The binder covered a largely helical surface of a YCII-related domain-containing protein from Actinomycetes, where a hydrophobic patch lay between charged side chains and a neighbouring strand. All structures and binding outcomes described here were computed, and none was measured.

Target sequence: MTARFAYFYLMGADTARIRSSARAHAEHWRTLALADYLGGPFGDRSGGLITFRADDVRDAERMVASDPFFLEGLLDSWTLKEWAVDGAPG

Starting binder: RRRRAALFPELDDDAELRRALRVLSRLERRAREAYRRSRRGGLTPRDRRLARQVALIRARFAEDLSEFFPGVDFGARIDRAEALLRQV

The two are predicted to dock like this:
């Protein structure tokens, strides 16, 4: 049984390190090949939204904890929530 | 090595270890600055979130990275950061 998660994050102020980590951040999520994946940066690039299925909250937390933006301390804020989508199994 | 277990799957083992230790060093430094700011009155919302961030990183390192680098004490650096943050 899997659940759907939403990961919302805002970028911090260290623009040089953010730029140098952006490819690794995108690669991390792409290579996970998660079911029902939909994600990307906001249009103004202030942060991003990533949604996906995972086995449970612990699994989702491990995916977030492995994100270079998270690991390198480049985020101003983040939120990870299980997300009940209309029609999704439960 | 399993792809989903690696923190930096594009790096070889030595490079991954060095980068992981650098991550932990930065984390400890951030904990020290948060502690200093808590004493001075300049604590930020980002500082207040740091304890949760450390907890997630510990879970990842303790469960996955330690399996690949069994002779490395990742816990010591994480322990120092957590000890500082308990006083924030």
């Amino acid at each position: 049984m899997t659940a759907r998660f939403a990961y919302f994050y805002l970028m911090g102020a260290d623009t040089a390190r953010i730029r140098s980590s952006a490819r690794a951040h995108a690669e991390h999520w792409r290579t996970l090949a998660l079911a029902d994946y939909l994600g990307g940066p906001f249009g103004d690039r202030s942060g991003g939204l990533i949604t996906f299925r995972a086995d449970d909250v612990r699994d989702a937390e491990r995916m977030v904890a492995s994100d270079p933006f998270f690991l390198e301390g480049l985020l101003d804020s983040w939120t990870l929530k299980e997300w009940a989508v209309d029609g999704a199994p439960g | 090595r399993r792809r989903r277990a690696a923190l930096f799957p594009e790096l070889d083992d030595d490079a991954e270890l060095r980068r992981a230790l650098r991550v932990l060093s930065r984390l400890e430094r951030r904990a020290r600055e948060a502690y200093r700011r808590s004493r001075r009155g300049g604590l930020t919302p980002r500082d207040r979130r740091l304890a949760r961030q450390v907890a997630l990183i510990r879970a990842r390192f303790a469960e996955d990275l330690s399996e690949f680098f069994p002779g490395v004490d990742f816990g010591a650096r994480i322990d120092r950061a957590e000890a500082l943050l308990r006083q924030v």

The binder's second helix initially ran across target F70 and W78, while its first helix and N-terminal loop met target L71. Each mutant was made from the incumbent, the best binder at that point, and compared with it.

## Mutant 1

L7M + I57F gave a large predicted loss of affinity. Binder L7 had rested against target S66 and L71, and binder I57 against target F70. The mutant could not be placed reliably, and the effects of the two mutations could not be separated.

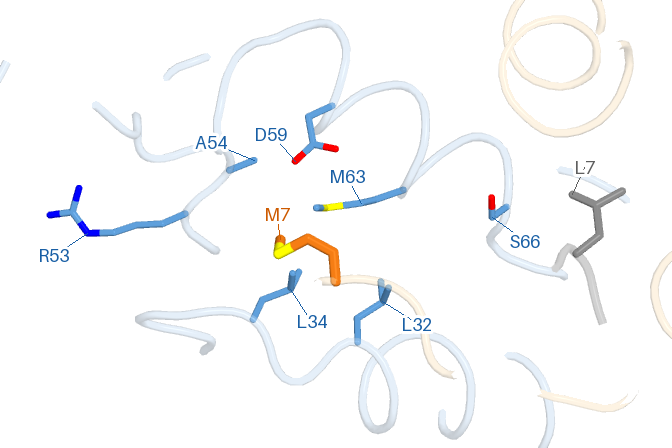
L7M overlaid on the earlier pose (old side chain gray, new orange), with target L32, L34, R53, A54, D59, M63 and S66 in blue. The close-ups each come from a single predicted structure, whose polar contacts are dashed; the text goes by what most predictions agree on, which may be fewer bonds.

## Mutant 2

With R19Y + L56K, computed binding went down sharply. Binder R19 had formed a salt bridge with target E72, and binder L56 had touched target E61 and F70. No dependable pose emerged; either removing the bridge or putting a charge beside an aromatic patch could have contributed.

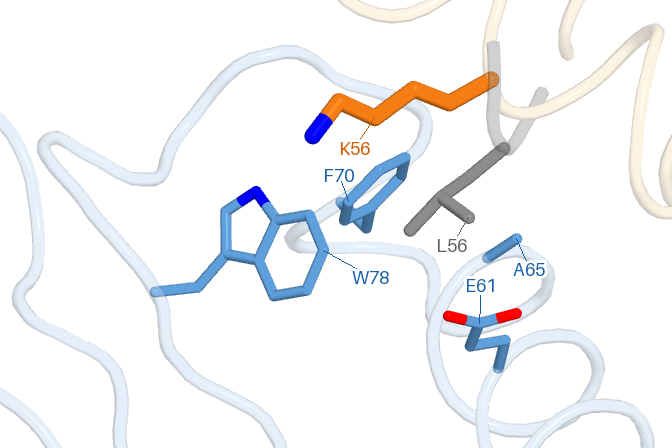
L56K with target E61, A65, F70 and W78.

## Mutant 3

R46H + Q53I was expected to reduce affinity greatly. Both original residues had hydrogen-bonded to the target backbone, R46 at G73 and L75, and Q53 at F70. Histidine has less reach than arginine and isoleucine's side chain cannot hydrogen-bond, but the new contacts were uncertain.

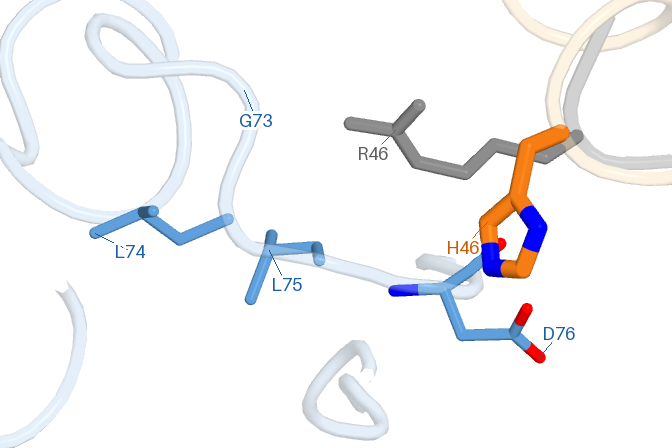
R46H overlaid on the earlier pose, with target G73, L74, L75 and D76.

## Mutant 4

R19M alone produced a large predicted loss and left no reliable pose. Methionine is long and flexible but uncharged, which suggested that the first helix benefited from a positive partner for target E72.

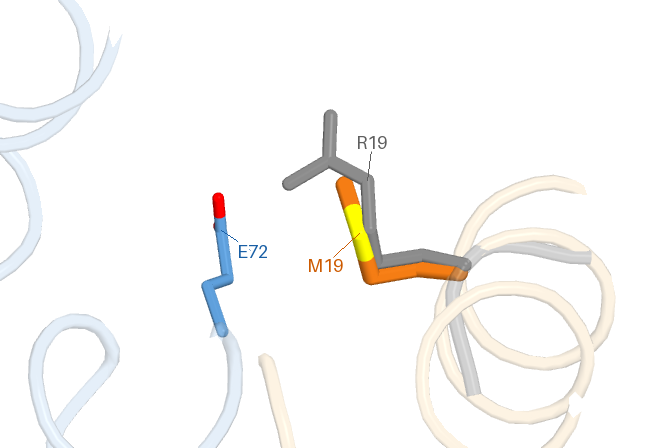
R19M with target E72.

## Mutant 5

Computed binding fell steeply for R30K + F61Q. Binder R30 had only grazed target G73, as had binder F61 target L71, and the new pose was uncertain. Such faint contacts did not explain the loss, although F61 may have supported the binder's own fold.

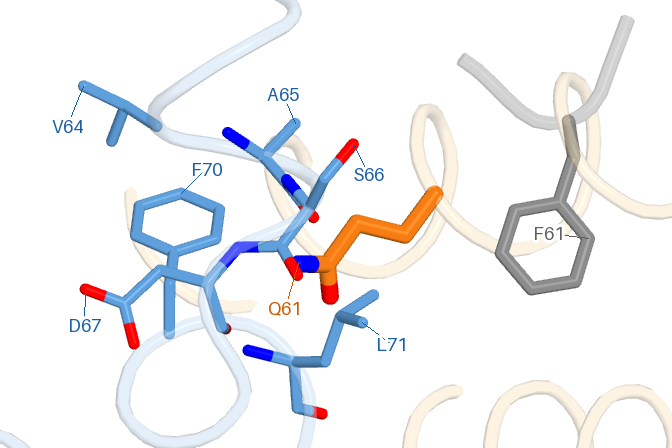
F61Q overlaid on the earlier pose, near target A65, S66, F70 and L71.

## Mutant 6

V23M was expected to reduce affinity substantially. The valine, in the first helix, had sat against target L71, whereas the mutant had no trustworthy placement. The longer methionine may not have fitted that space.

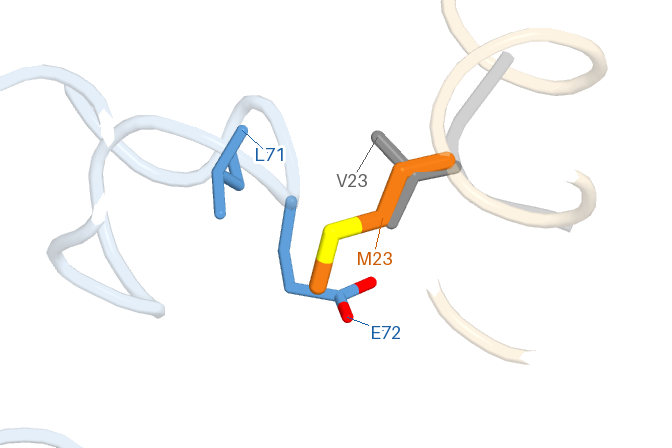
V23M with target L71 and E72.

## Mutant 7

E33R left computed binding essentially unchanged and was not kept. Neither side chain at this first-helix position touched the target consistently, which probably made the charge reversal tolerable.

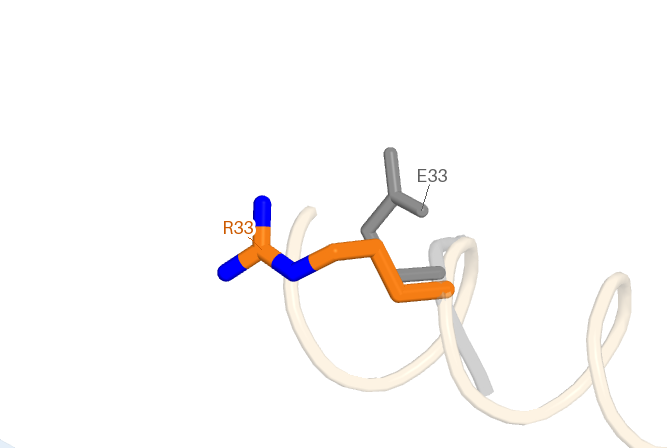
E33R, with no target residue near enough to draw.

## Mutant 8

L7M + E63Q brought a predicted loss. Binder M7 still touched target L71 but no longer S66. Binder E63 had formed salt bridges with target R58 and R62, whereas the neutral glutamine only brushed R62. Binder D64 also lost its bridge to that arginine, so weaker charge pairing was a plausible cause.

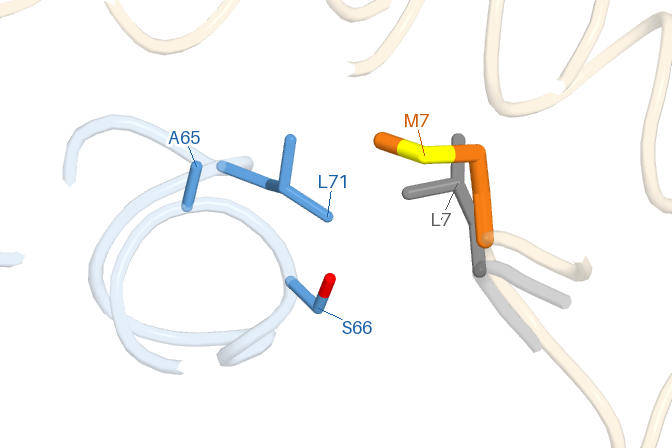
L7M with target A65, S66 and L71.

## Mutant 9

For R46G + R60F, computed binding went down. Glycine gave up the hydrogen bonds to target G73 and L75 and scarcely reached D76. Phenylalanine lay against target A65, S66 and L71 but lacked the arginine's hydrogen bond to S66. Binder F8 and R49 also lost packing against target L71 and S77, respectively. Lost bonds or a helix loosened by glycine could have been responsible.

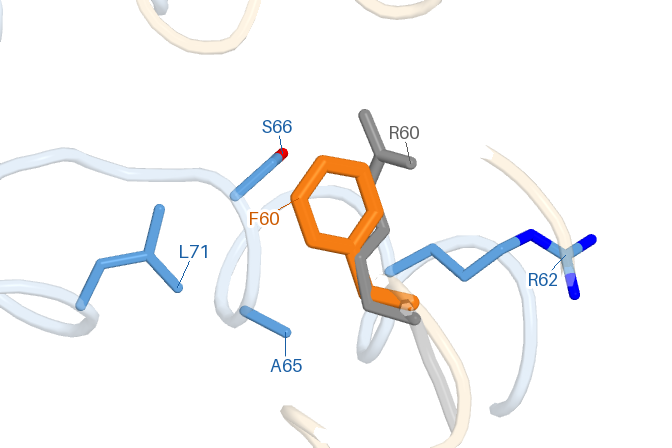
R60F with target R62, A65, S66 and L71.

## Mutant 10

R49Q + A81V was expected to enhance affinity and became the incumbent. Binder position 49 stayed against target S77, while its hydrogen bond moved from the backbone of target D76 to that of W78. The shorter amide may have suited this strand better. Position 81, in the third helix, had no lasting target contact in either form, though an indirect contribution remained possible.

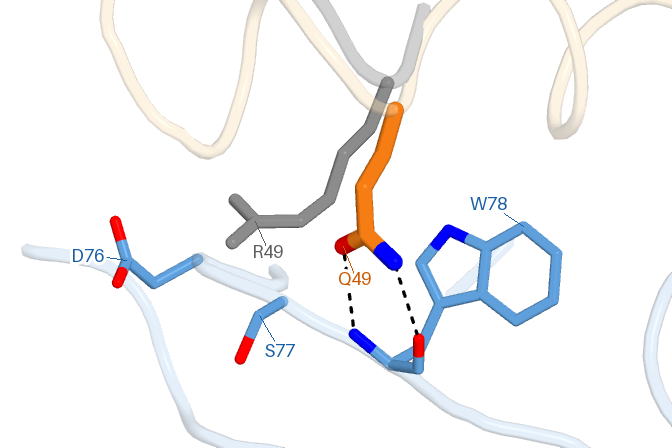
R49Q with target D76, S77 and W78.

## Mutant 11

R19E + Q87R led to a predicted loss. Binder position 19 now faced target E72 with a like charge, while position 87 stayed off the interface. Binder V23 and R26 lost packing against target L71 and R17, respectively. Binder R22 took up a salt bridge with target E72, perhaps cushioning the repulsion.

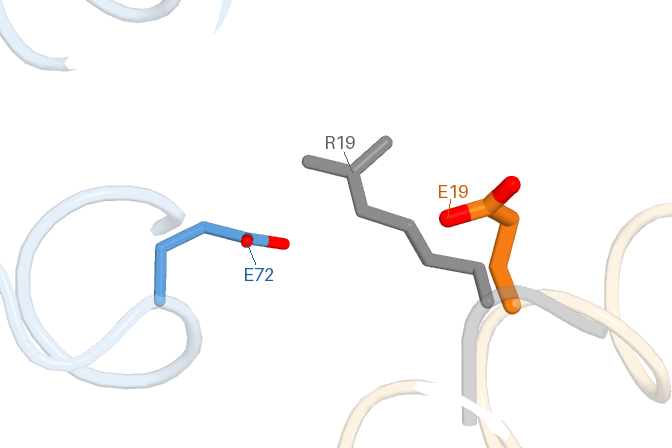
R19E with target E72.

## Mutant 12

Computed binding went up with P45R + R46A, and both were carried forward. Unlike the proline, binder R45 reached target S77. Binder A46 traded the arginine's bonds to target G73 and L75 for a backbone-to-backbone hydrogen bond with D76, and binder R52 regained a salt bridge with target E61 seen in the starting design. Together, the mutations may have seated the start of the second helix closer to the strand.

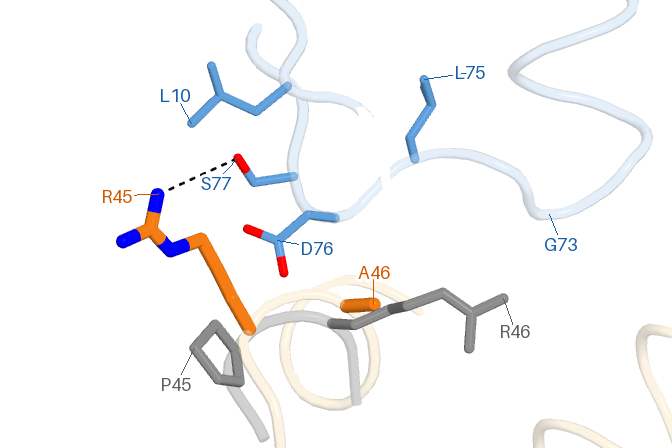
P45R + R46A with target L10, G73, L75, D76 and S77.

## Mutant 13

F8M made no appreciable difference to predicted affinity, and the incumbent stayed. The phenylalanine had touched target L71 from the binder's loop, while methionine found no stable partner, so that contact appeared dispensable.

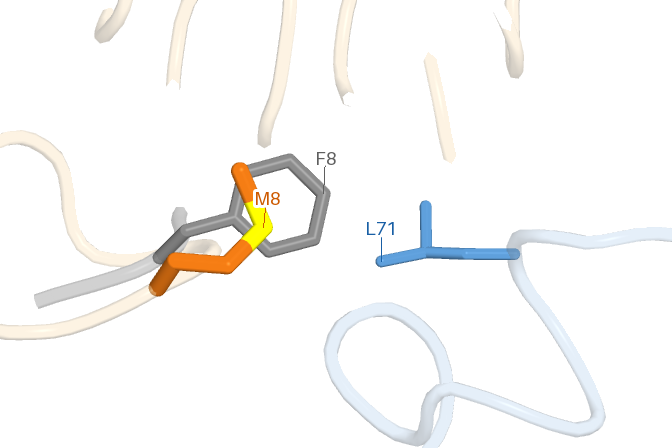
F8M with target L71.

## Mutant 14

Q53V caused a large predicted loss. Valine preserved the contacts with target F70 and W78 but not the hydrogen bond to the F70 backbone. Hydrophobic contact alone seemed insufficient here, and valine's low helix propensity may have added to the cost.

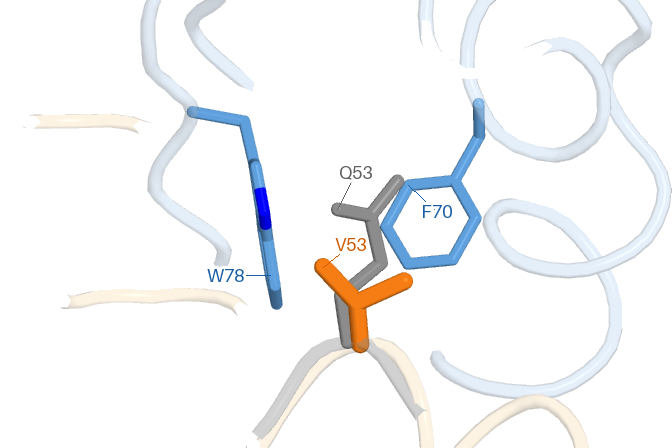
Q53V with target F70 and W78.

## Mutant 15

E16L yielded a predicted gain and joined the incumbent. Neither residue at this first-helix position held a target contact, but the binder's loop gained several: A5 met target R62 and formed a backbone hydrogen bond with target S66, which binder L7 also touched. Leucine may have acted indirectly by helping to position the loop.

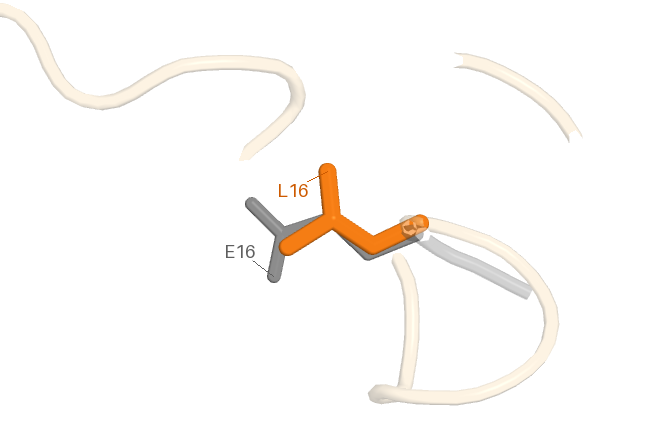
E16L, with no target residue near enough to draw.

## Mutant 16

With R4F + E63D, computed binding dropped sharply. Binder R4 had leaned on target L32, and binder E63 had paired with target R62; neither replacement kept a steady contact. The pose shifted, binder A5 lost its contacts, and binder L7 left target L71. Aspartate retained the charge but may have been too short, although its effect was not isolated.

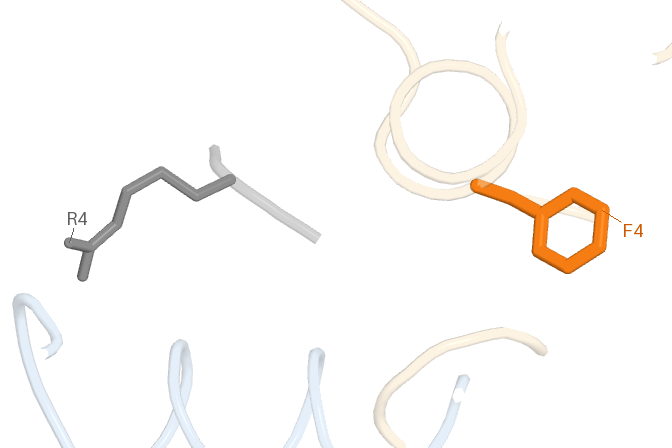
R4F, with the old binder overlaid on the new pose and no target residue near enough to draw.

## Mutant 17

F8W + R60E was expected to reduce affinity. Tryptophan maintained the contact with target L71. Binder E60 stayed against target R62 and A65 but lacked the hydrogen bond to S66, and binder E63 lost its bridge to target R62. New contacts from binder F61 to target A65, S66 and L71 apparently did not compensate.

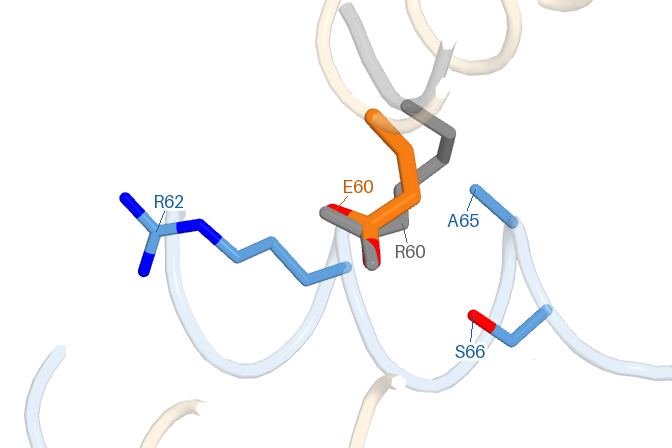
R60E with target R62, A65 and S66.

## Mutant 18

R52L resulted in a large predicted loss. Leucine still touched target W78 but could not form the salt bridge with target E61. The binder shifted, its A46 settling against target D76 while its loop lost contacts with target R62 and S66. The bridge thus seemed to help align the wider interface.

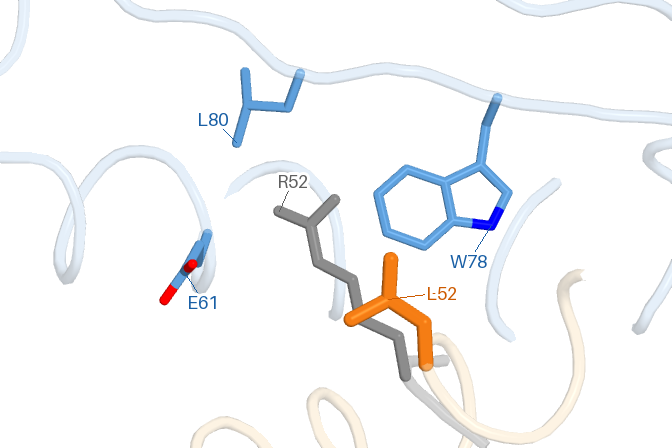
R52L with target E61, W78 and L80.

## Mutant 19

For I57L, computed binding went down steeply. Leucine retained target F70 and L71 and added A65, and binder D64 gained a bridge to target R62. However, binder A5 lost its hold on target R62 and S66, and binder L7 left S66 too. The different branching may have displaced the loop, outweighing the new contacts.

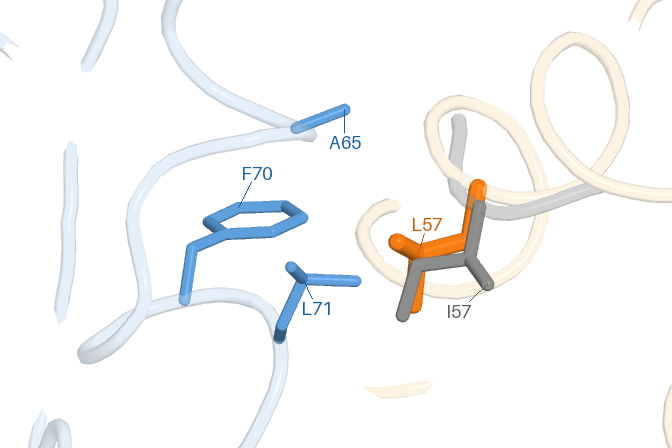
I57L with target A65, F70 and L71.

## Final design and target preferences

The best design was mutant 15, carrying E16L + P45R + R46A + R49Q + A81V. It showed a large predicted gain over the starting binder and a confidently modelled interface.

Final binder: RRRRAALFPELDDDALLRRALRVLSRLERRAREAYRRSRRGGLTRADRQLARQVALIRARFAEDLSEFFPGVDFGARIDRVEALLRQV

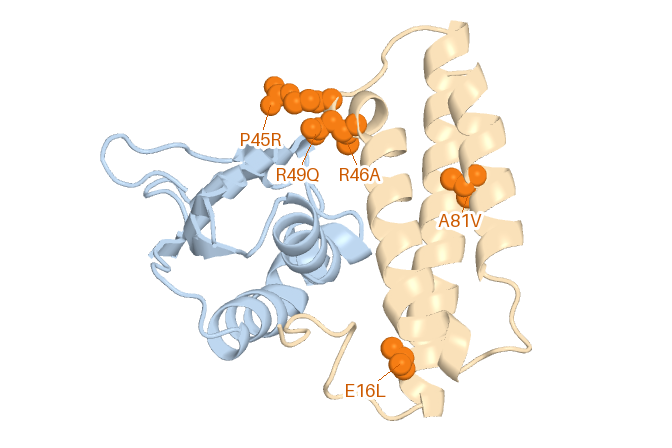
The final complex, with the target pale blue, the binder pale orange and side chains that differ from the start as orange spheres.

The predictions favored a second helix combining closely fitted hydrophobic residues with specific polar contacts. Binder L56 and the β-branched I57 covered target F70, while the amides of binder Q49 and Q53 bonded to the target backbone at W78 and F70. Positive R52 and negative E63 paired with target E61 and R62, and binder R60 hydrogen-bonded to target S66. Beside target D76 and S77, a long basic residue at binder position 45 together with alanine at 46 was preferred.

In the first helix, the predictions favored arginine at 19 opposite target E72, a compact valine at 23 against target L71, and leucine at 16, which may have steadied the loop. Binder positions 8 and 33 tolerated the single mutations tried. The changes to avoid were removing the charged partners of target E61 or E72, replacing Q53 with a hydrophobic residue, and reshaping the side chains at 23 or 57, where even an isomer of isoleucine carried a large predicted cost.